# Fitting a helical minibinder to a Pseudofrankia TIR domain

This site poses a problem of mixed chemistry. It presents tryptophan, leucine and alanine side chains alongside acidic, basic and hydroxyl groups, so a binder has to cover greasy surface while accommodating polar neighbors. The target is a TIR domain-containing protein from Pseudofrankia, and the binder is a 78-residue helical miniprotein.

Target sequence: MRDFFVSAAEDDQGWGSWIAWYLTKEGYTVRLESWALLAGSRSVEVLNEALESSKRTIAVLSPAYLASKQVQTAWGNAWLDDPAGLERTLIPVRVAPCEPGGLLRGIRYIDLVGLREDAARQYLVEQIRRAVDGRYRPTTAPPFPGPS

Starting binder: SDADDAGLPPEARYARKWRRTQLQWAPQLLRELAAIEAAGGSAEDKDRAFDEYRRFLRDVFGVPDEEFLRLVREAMRQ

Here is the predicted structure of the unmutated complex.
């Protein structure tokens, strides 16, 4: 059982690996989406296997991710199986300007757009720790600078 | 780059992108090792960094230790 599965579009493998790196540095076990998932007709089966073998899923939100038919089909099937469980275990991370619709609409996401690398890393790790704590719903407004 | 890959079958295109993502991590390790040395860091600090990258490539990308060492040696020649 891995702590996280990271799902990213083909063009976002760099973001997926960046996220996986910092989660690994925090001591989490991580599975990253591979080319095998993207290359085959088994994308739904591979996503389902990853969801069953991982405690939580990070969806790397981008225009490419939202446009992917394979991703849309796989998430549609996952939502049909257990929508309430998925809402508690799905952690969207937005890495490029985009507006999630459909099944992802209304789910709060960790927003990295516009942050420099050091701020993005700190925010990502902080929000992931809060999601794992189990005592907090992901309801925090993004940290925004004021004196602190 | 994506433009260089456009004429390839999808499987080959994906494999090249995955490999390019893997390859970036060996030079990053070398930069981190150099920074540790410049800051006066210990051999233990360097070993810890080396092991972090080794485990990361093994666990996330499925890169065996032998191949990891090959990637690092290749990066050192550049």
């Amino acid at each position: 059982m891995r702590d996280f599965f990271v799902s990213a579009a083909e063009d976002d493998q760099g973001w997926g690996s960046w996220i996986a790196w910092y989660l690994t540095k925090e001591g989490y076990t991580v599975r990253l989406e591979s080319w095998a998932l993207l290359a085959g007709s088994r994308s739904v089966e591979v996503l389902n296997e990853a969801l069953e073998s991982s405690k939580r899923t990070i969806a790397v939100l981008s225009p490419a991710y939202l446009a992917s038919k394979q991703v849309q089909t796989a998430w549609g099937n996952a939502w049909l199986d257990d929508p309430a469980g998925l809402e508690r275990t799905l952690i969207p991370v937005r890495v490029a300007p985009c507006e999630p619709g459909g099944l992802l609409r209304g789910i709060r996401y960790i927003d990295l757009v516009g942050l420099r690398e050091d701020a993005a890393r700190q925010y990502l790790v902080e929000q992931i720790r809060r999601a794992v704590d189990g005592r907090y719903r992901p309801t925090t407004a993004p940290p925004f600078p004021g004196p602190s | 780059s994506d433009a260089d890959d456009a004429g390839l079958p999808p499987e080959a295109r994906y494999a090249r992108k995955w490999r390019r993502t893997q390859l970036q991590w060996a030079p990053q390790l070398l930069r981190e090792l150099a920074a540790i040395e410049a800051a006066g860091g210990s051999a233990e600090d360097k070993d810890r960094a080396f092991d972090e990258y080794r485990r990361f490539l093994r666990d996330v990308f499925g890169v065996p230790d032998e191949e990891f060492l090959r990637l690092v040696r290749e990066a050192m020649r550049q």

All structures and binding effects here are model predictions, and experiments might show otherwise.

At the start, binder helix 2 pairs R13 and K17 with target acids and rests Y14, W18 and W25 against the surface. Helix 3 adds E52, Y53, F56, V60 and F61. Each trial edits the running best, initially this design. Residues belong to the binder unless marked as the target's.

## Trial 1: D2N and F61I

Scoring D2N with F61I suggests essentially unchanged binding. Position 2, in helix 1, has no lasting target contact either way. F61 lies against target S17 and L32, which the smaller isoleucine only grazes. Meanwhile, Y14 shifts and gains a hydrogen bond to target S34, perhaps compensating. Neither edit is kept.

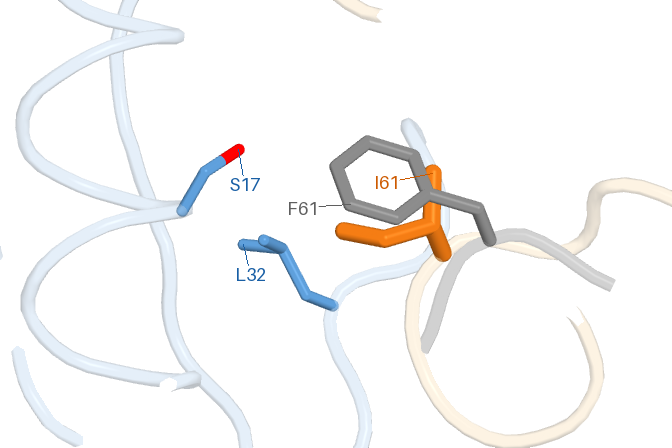
F61I beside target S17 and L32, with the old side chain gray, the new one orange and target residues blue. Each close-up shows one of several predicted models, with close polar atoms joined by dashes; the text goes by what most predictions agree on, which may be fewer bonds.

## Trial 2: E11H and F56Y

The prediction for E11H with F56Y is strongly affinity-reducing. E11, in helix 2, has no stable partner, whereas F56 covers target A20, W21 and T24. The variant cannot be placed reliably and is dropped. Tyrosine's hydroxyl may suit this largely nonpolar patch poorly, though the histidine could also contribute.

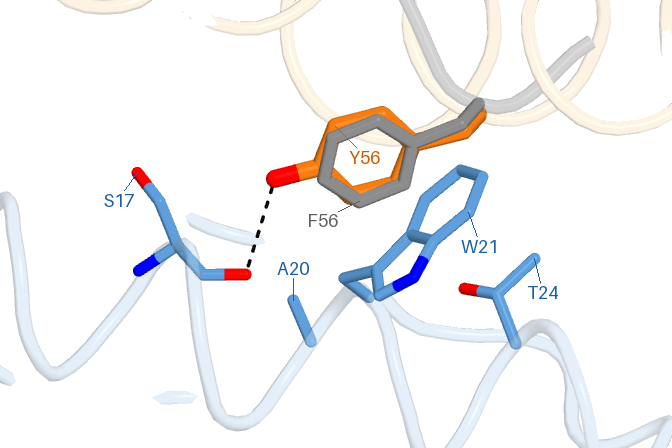
F56Y with target S17, A20, W21 and T24.

## Trial 3: T21N and F56L

Adding T21N and F56L should make binding much weaker. T21, in helix 2, only brushes target Q13 and S17. Leucine keeps position 56 hydrophobic but lacks the broad ring that meets target W21, a plausible cost. No dependable binding arrangement emerges, and the running best stands.

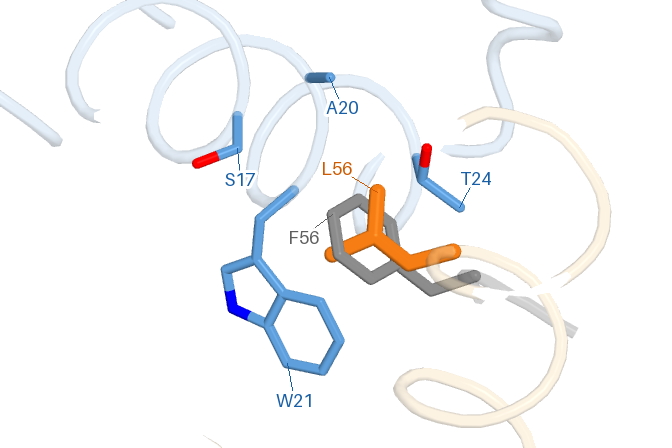
F56L, overlaid on the earlier pose, with target S17, A20, W21 and T24.

## Trial 4: K17A and P27R

As for K17A with P27R, the binder is predicted to end up binding far better. Alanine gives up lysine's salt bridges to target E10 and D11 but still touches E10. Position 27 stays off the interface. Elsewhere, W25 gains a hydrogen bond to target S17, E52 meets target W21 and V60 reaches target V30, while F56 leaves target T24.

Exposed salt bridges often contribute little, and replacing proline may steady helix 2, but the two effects cannot be separated. Both edits enter the running best.

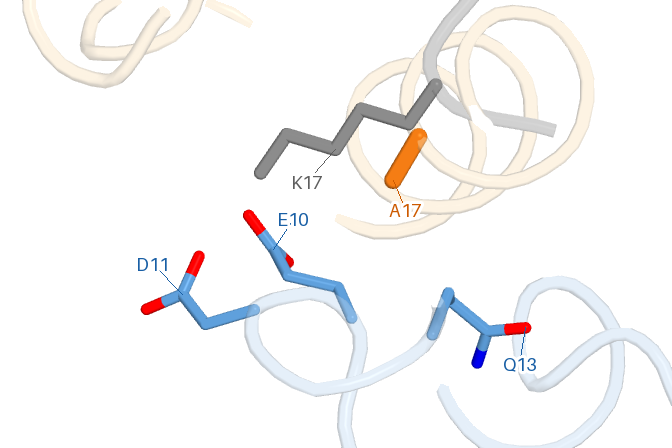
K17A with target E10, D11 and Q13.

## Trial 5: Y53F and F56Y

Checked in silico, Y53F with F56Y looks like a major downgrade. Both original rings lie against target W21, and the edits effectively move a hydroxyl from one to the other. The model finds no convincing fit, suggesting that aromatic character alone is insufficient. The pair is discarded.

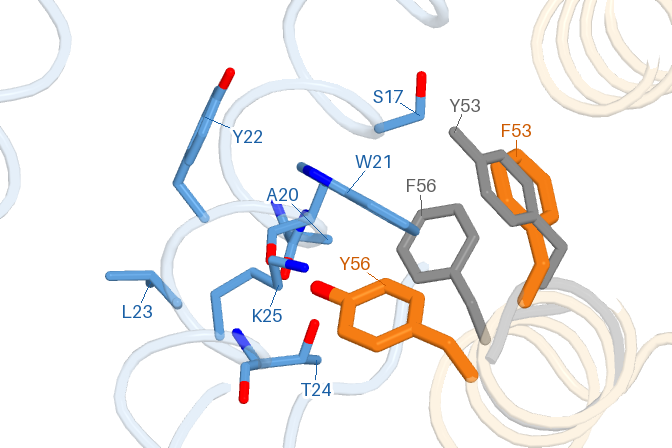
Y53F and F56Y, overlaid on the earlier pose, near target A20, W21, T24 and K25.

## Trial 6: Y53H and F61Y

Binding-wise, the Y53H and F61Y variant is predicted to be severely impaired. Histidine offers target W21 a smaller, more polar ring, while tyrosine brings a hydroxyl toward target S17 and L32. Either could disturb nonpolar packing. The complex becomes uncertain, and neither edit stays.

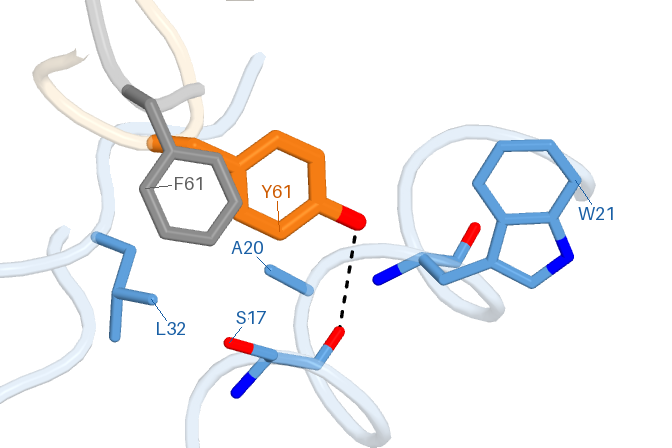
F61Y with target S17, A20, W21 and L32.

## Trial 7: A15E and W18P

Scoring A15E with W18P suggests poorer binding. Position 15, in helix 2, remains out of contact. W18 spreads across target Q13, L32, E33 and S34, whereas proline barely reaches S34, and Y14 also loses target W35. Proline probably costs both contact and helix stability, since it lacks a backbone NH. The running best is unchanged.

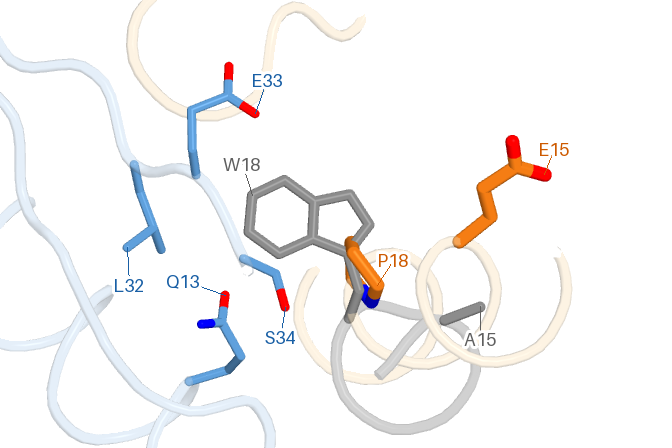
W18P and A15E with target Q13, L32, E33 and S34.

## Trial 8: P10L and A17L

The prediction for P10L with A17L is roughly affinity-neutral. Leucine 10, early in helix 2, makes a new contact with target A39, and leucine 17 touches target E10 as alanine does. However, V60 loses target A20 and V30, along with its backbone hydrogen bond to target L32. Gains and losses may cancel, and the edits are not adopted.

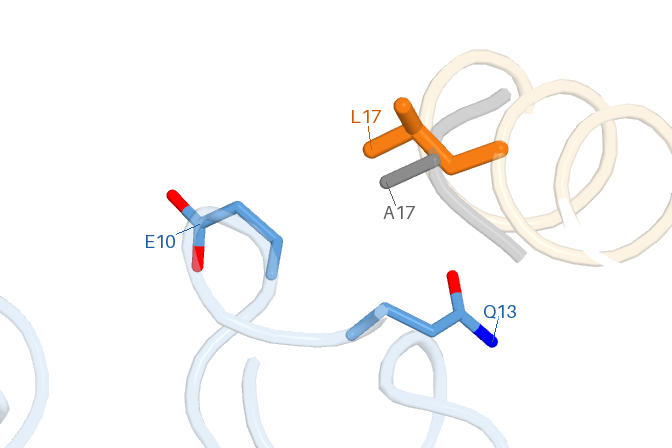
A17L with target E10 and Q13.

## Trial 9: A15I and Y53F

Adding A15I and Y53F is expected to make binding much weaker. A15 has no regular target partner, and phenylalanine preserves the ring that faces target W21, yet the variant has no trustworthy docked position. The contacts do not explain this. Y53's hydroxyl may matter, or branched isoleucine may unsettle helix 2. Both edits are dropped.

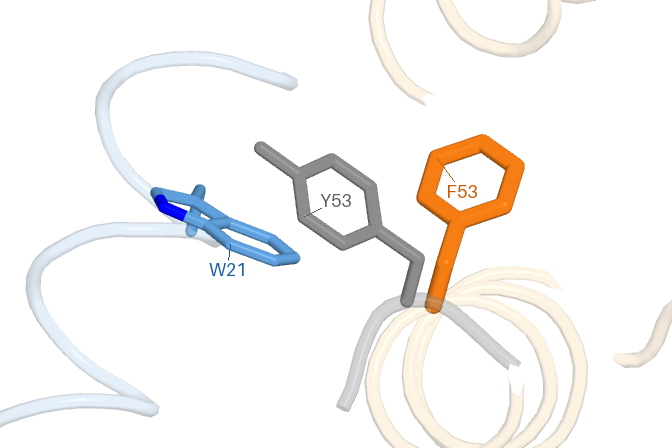
Y53F beside target W21.

## Trial 10: E11I and V60W

With E11I and V60W, the modelled binder ends up binding far worse. In the running best, E11 touches target A39. V60 nestles among target A20, V30 and L32, with its backbone hydrogen-bonded to that of L32. Tryptophan is probably too bulky for so close an approach, though the unresolved complex cannot confirm this. The pair is set aside.

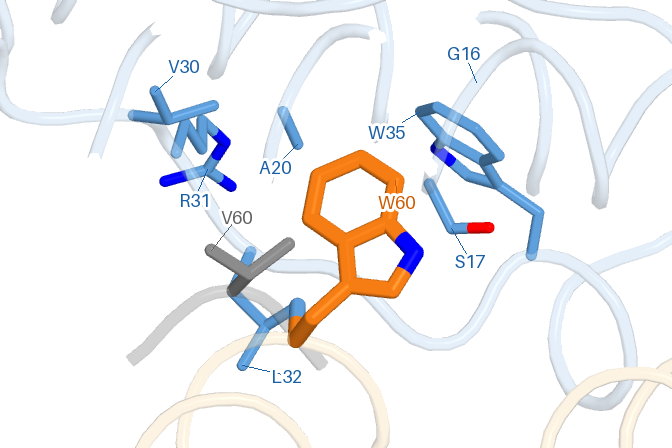
V60W among target A20, V30, R31 and L32.

## Trial 11: E52D and V60K

Checked in silico, E52D with V60K looks like a steep downgrade. E52 lies along target W21 and forms a salt bridge with target K25, which the shorter aspartate may struggle to reach. Lysine puts a long, charged side chain into valine's hydrophobic niche. No clear binding mode remains, and neither edit is kept.

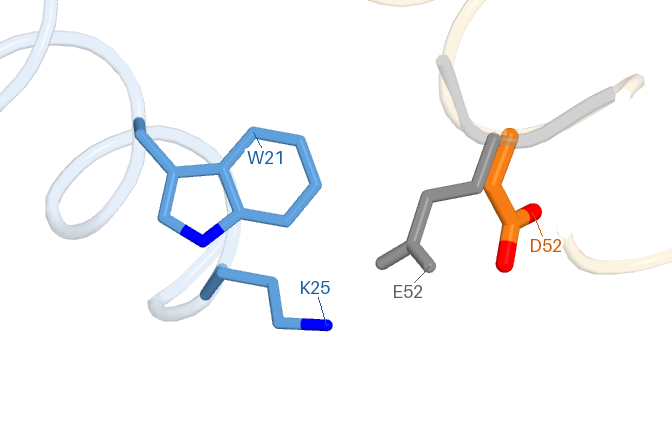
E52D, overlaid on the earlier pose, with target W21 and K25.

## Trial 12: A17N and F56I

Binding-wise, the A17N and F56I variant is computed to be badly impaired. Asparagine, a weak helix former, replaces the alanine beside target E10. Isoleucine removes the flat ring covering target S17, A20 and W21. Either might explain why the binder no longer docks convincingly. The running best holds.

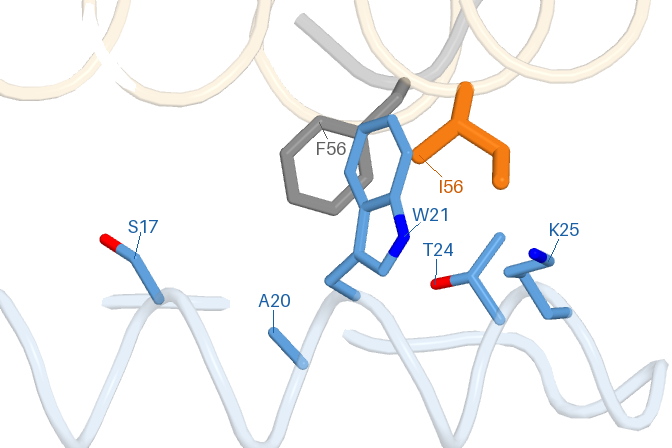
F56I with target S17, A20, W21, T24 and K25.

## Trial 13: D2E and F56L

Scoring D2E with F56L suggests far poorer binding, and the binder's placement is again unreliable. D2 lies off the interface and tolerates asparagine in trial 1, so the likelier cause is the missing phenylalanine against target S17, A20 and W21. The edits are discarded.

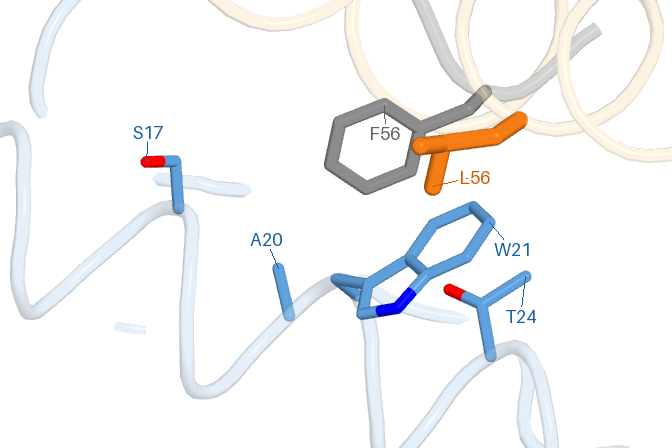
F56L with target S17, A20, W21 and T24.

## Trial 14: E11V and W18R

The prediction for E11V with W18R is affinity-enhancing. Position 11 exchanges its contact with target A39 for a light touch on target A36. Arginine replaces tryptophan's broad packing with hydrogen bonds to target Q13 and the backbone of target L32, despite approaching the positive charge of target R31.

Unlike proline, arginine suits a helix and can reach these polar groups, which may explain the gain, although valine's share is unknown. Both edits join the running best.

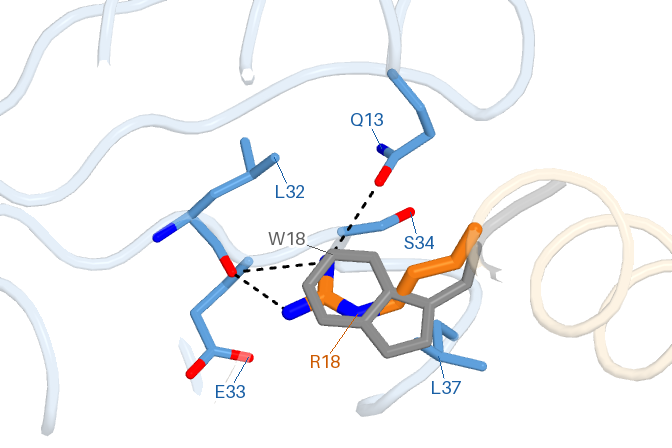
W18R with target Q13, L32, E33 and S34.

## Trial 15: Q28G and P64S

Adding Q28G and P64S should leave binding about the same. Position 28 is in helix 2 and position 64 in a loop, and neither engages the target before or after. Any added flexibility seems to matter little, and the edits are not carried forward.

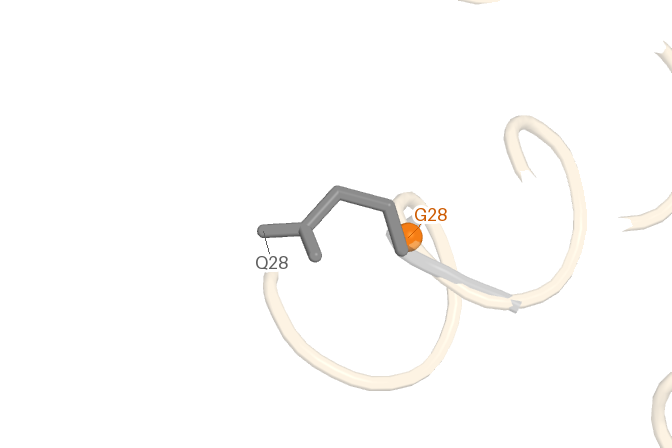
Q28G, with no target residue close enough to be drawn.

## Trial 16: Y14I and Y53E

As for Y14I with Y53E, the binder is predicted to end up binding much worse. Y14 rests on target E10 and A36, and Y53 on target W21. Removing both rings, and placing a charge beside that tryptophan, plausibly weakens the hold of both helices. No credible complex results, and the pair is dropped.

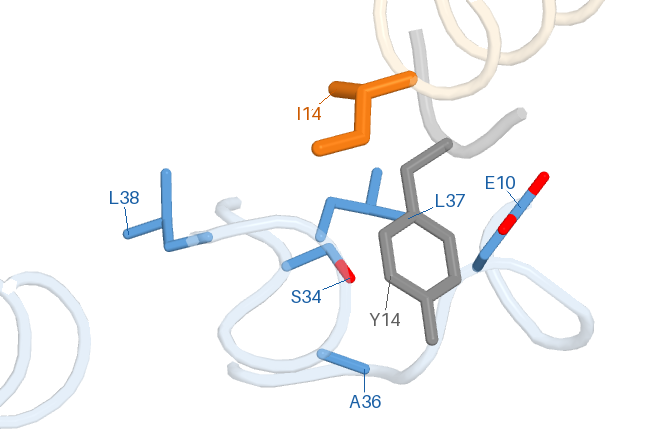
Y14I with target E10, S34, A36 and L37.

## What this target wants

The overall best comes from trial 14 and carries E11V, K17A, W18R and P27R. It is predicted to bind far better than the start, with a confidently modelled interface.

Final binder: SDADDAGLPPVARYARARRRTQLQWARQLLRELAAIEAAGGSAEDKDRAFDEYRRFLRDVFGVPDEEFLRLVREAMRQ

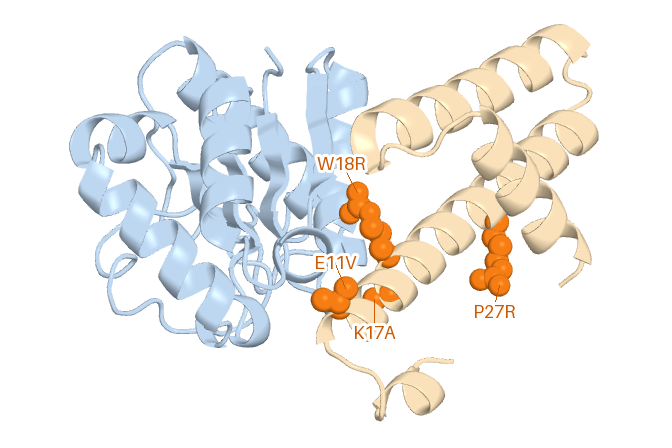
The final complex, with the target pale blue, the binder pale orange and side chains that differ from the start as orange spheres.

The predictions favor an aromatic cluster around target W21, made of W25, Y53 and F56, with E52 reaching past it to target K25. Every variant that changes Y53 or F56 fares far worse, although each also carries a second edit. Beside the cluster, compact V60 fits against the target's strand residues and pairs its backbone with target L32. Position 61 suits a hydrophobic side chain, either phenylalanine or isoleucine.

Along helix 2, the favored design pairs R13 with target E10, keeps the Y14 ring and has T21 against target Q13. Position 17 needs no charge and accepts alanine or leucine, while position 18 suits a long hydrogen-bond donor such as arginine. The predictions argue against proline at 18, bulk or charge at 60, and even conservative replacements at 53 and 56.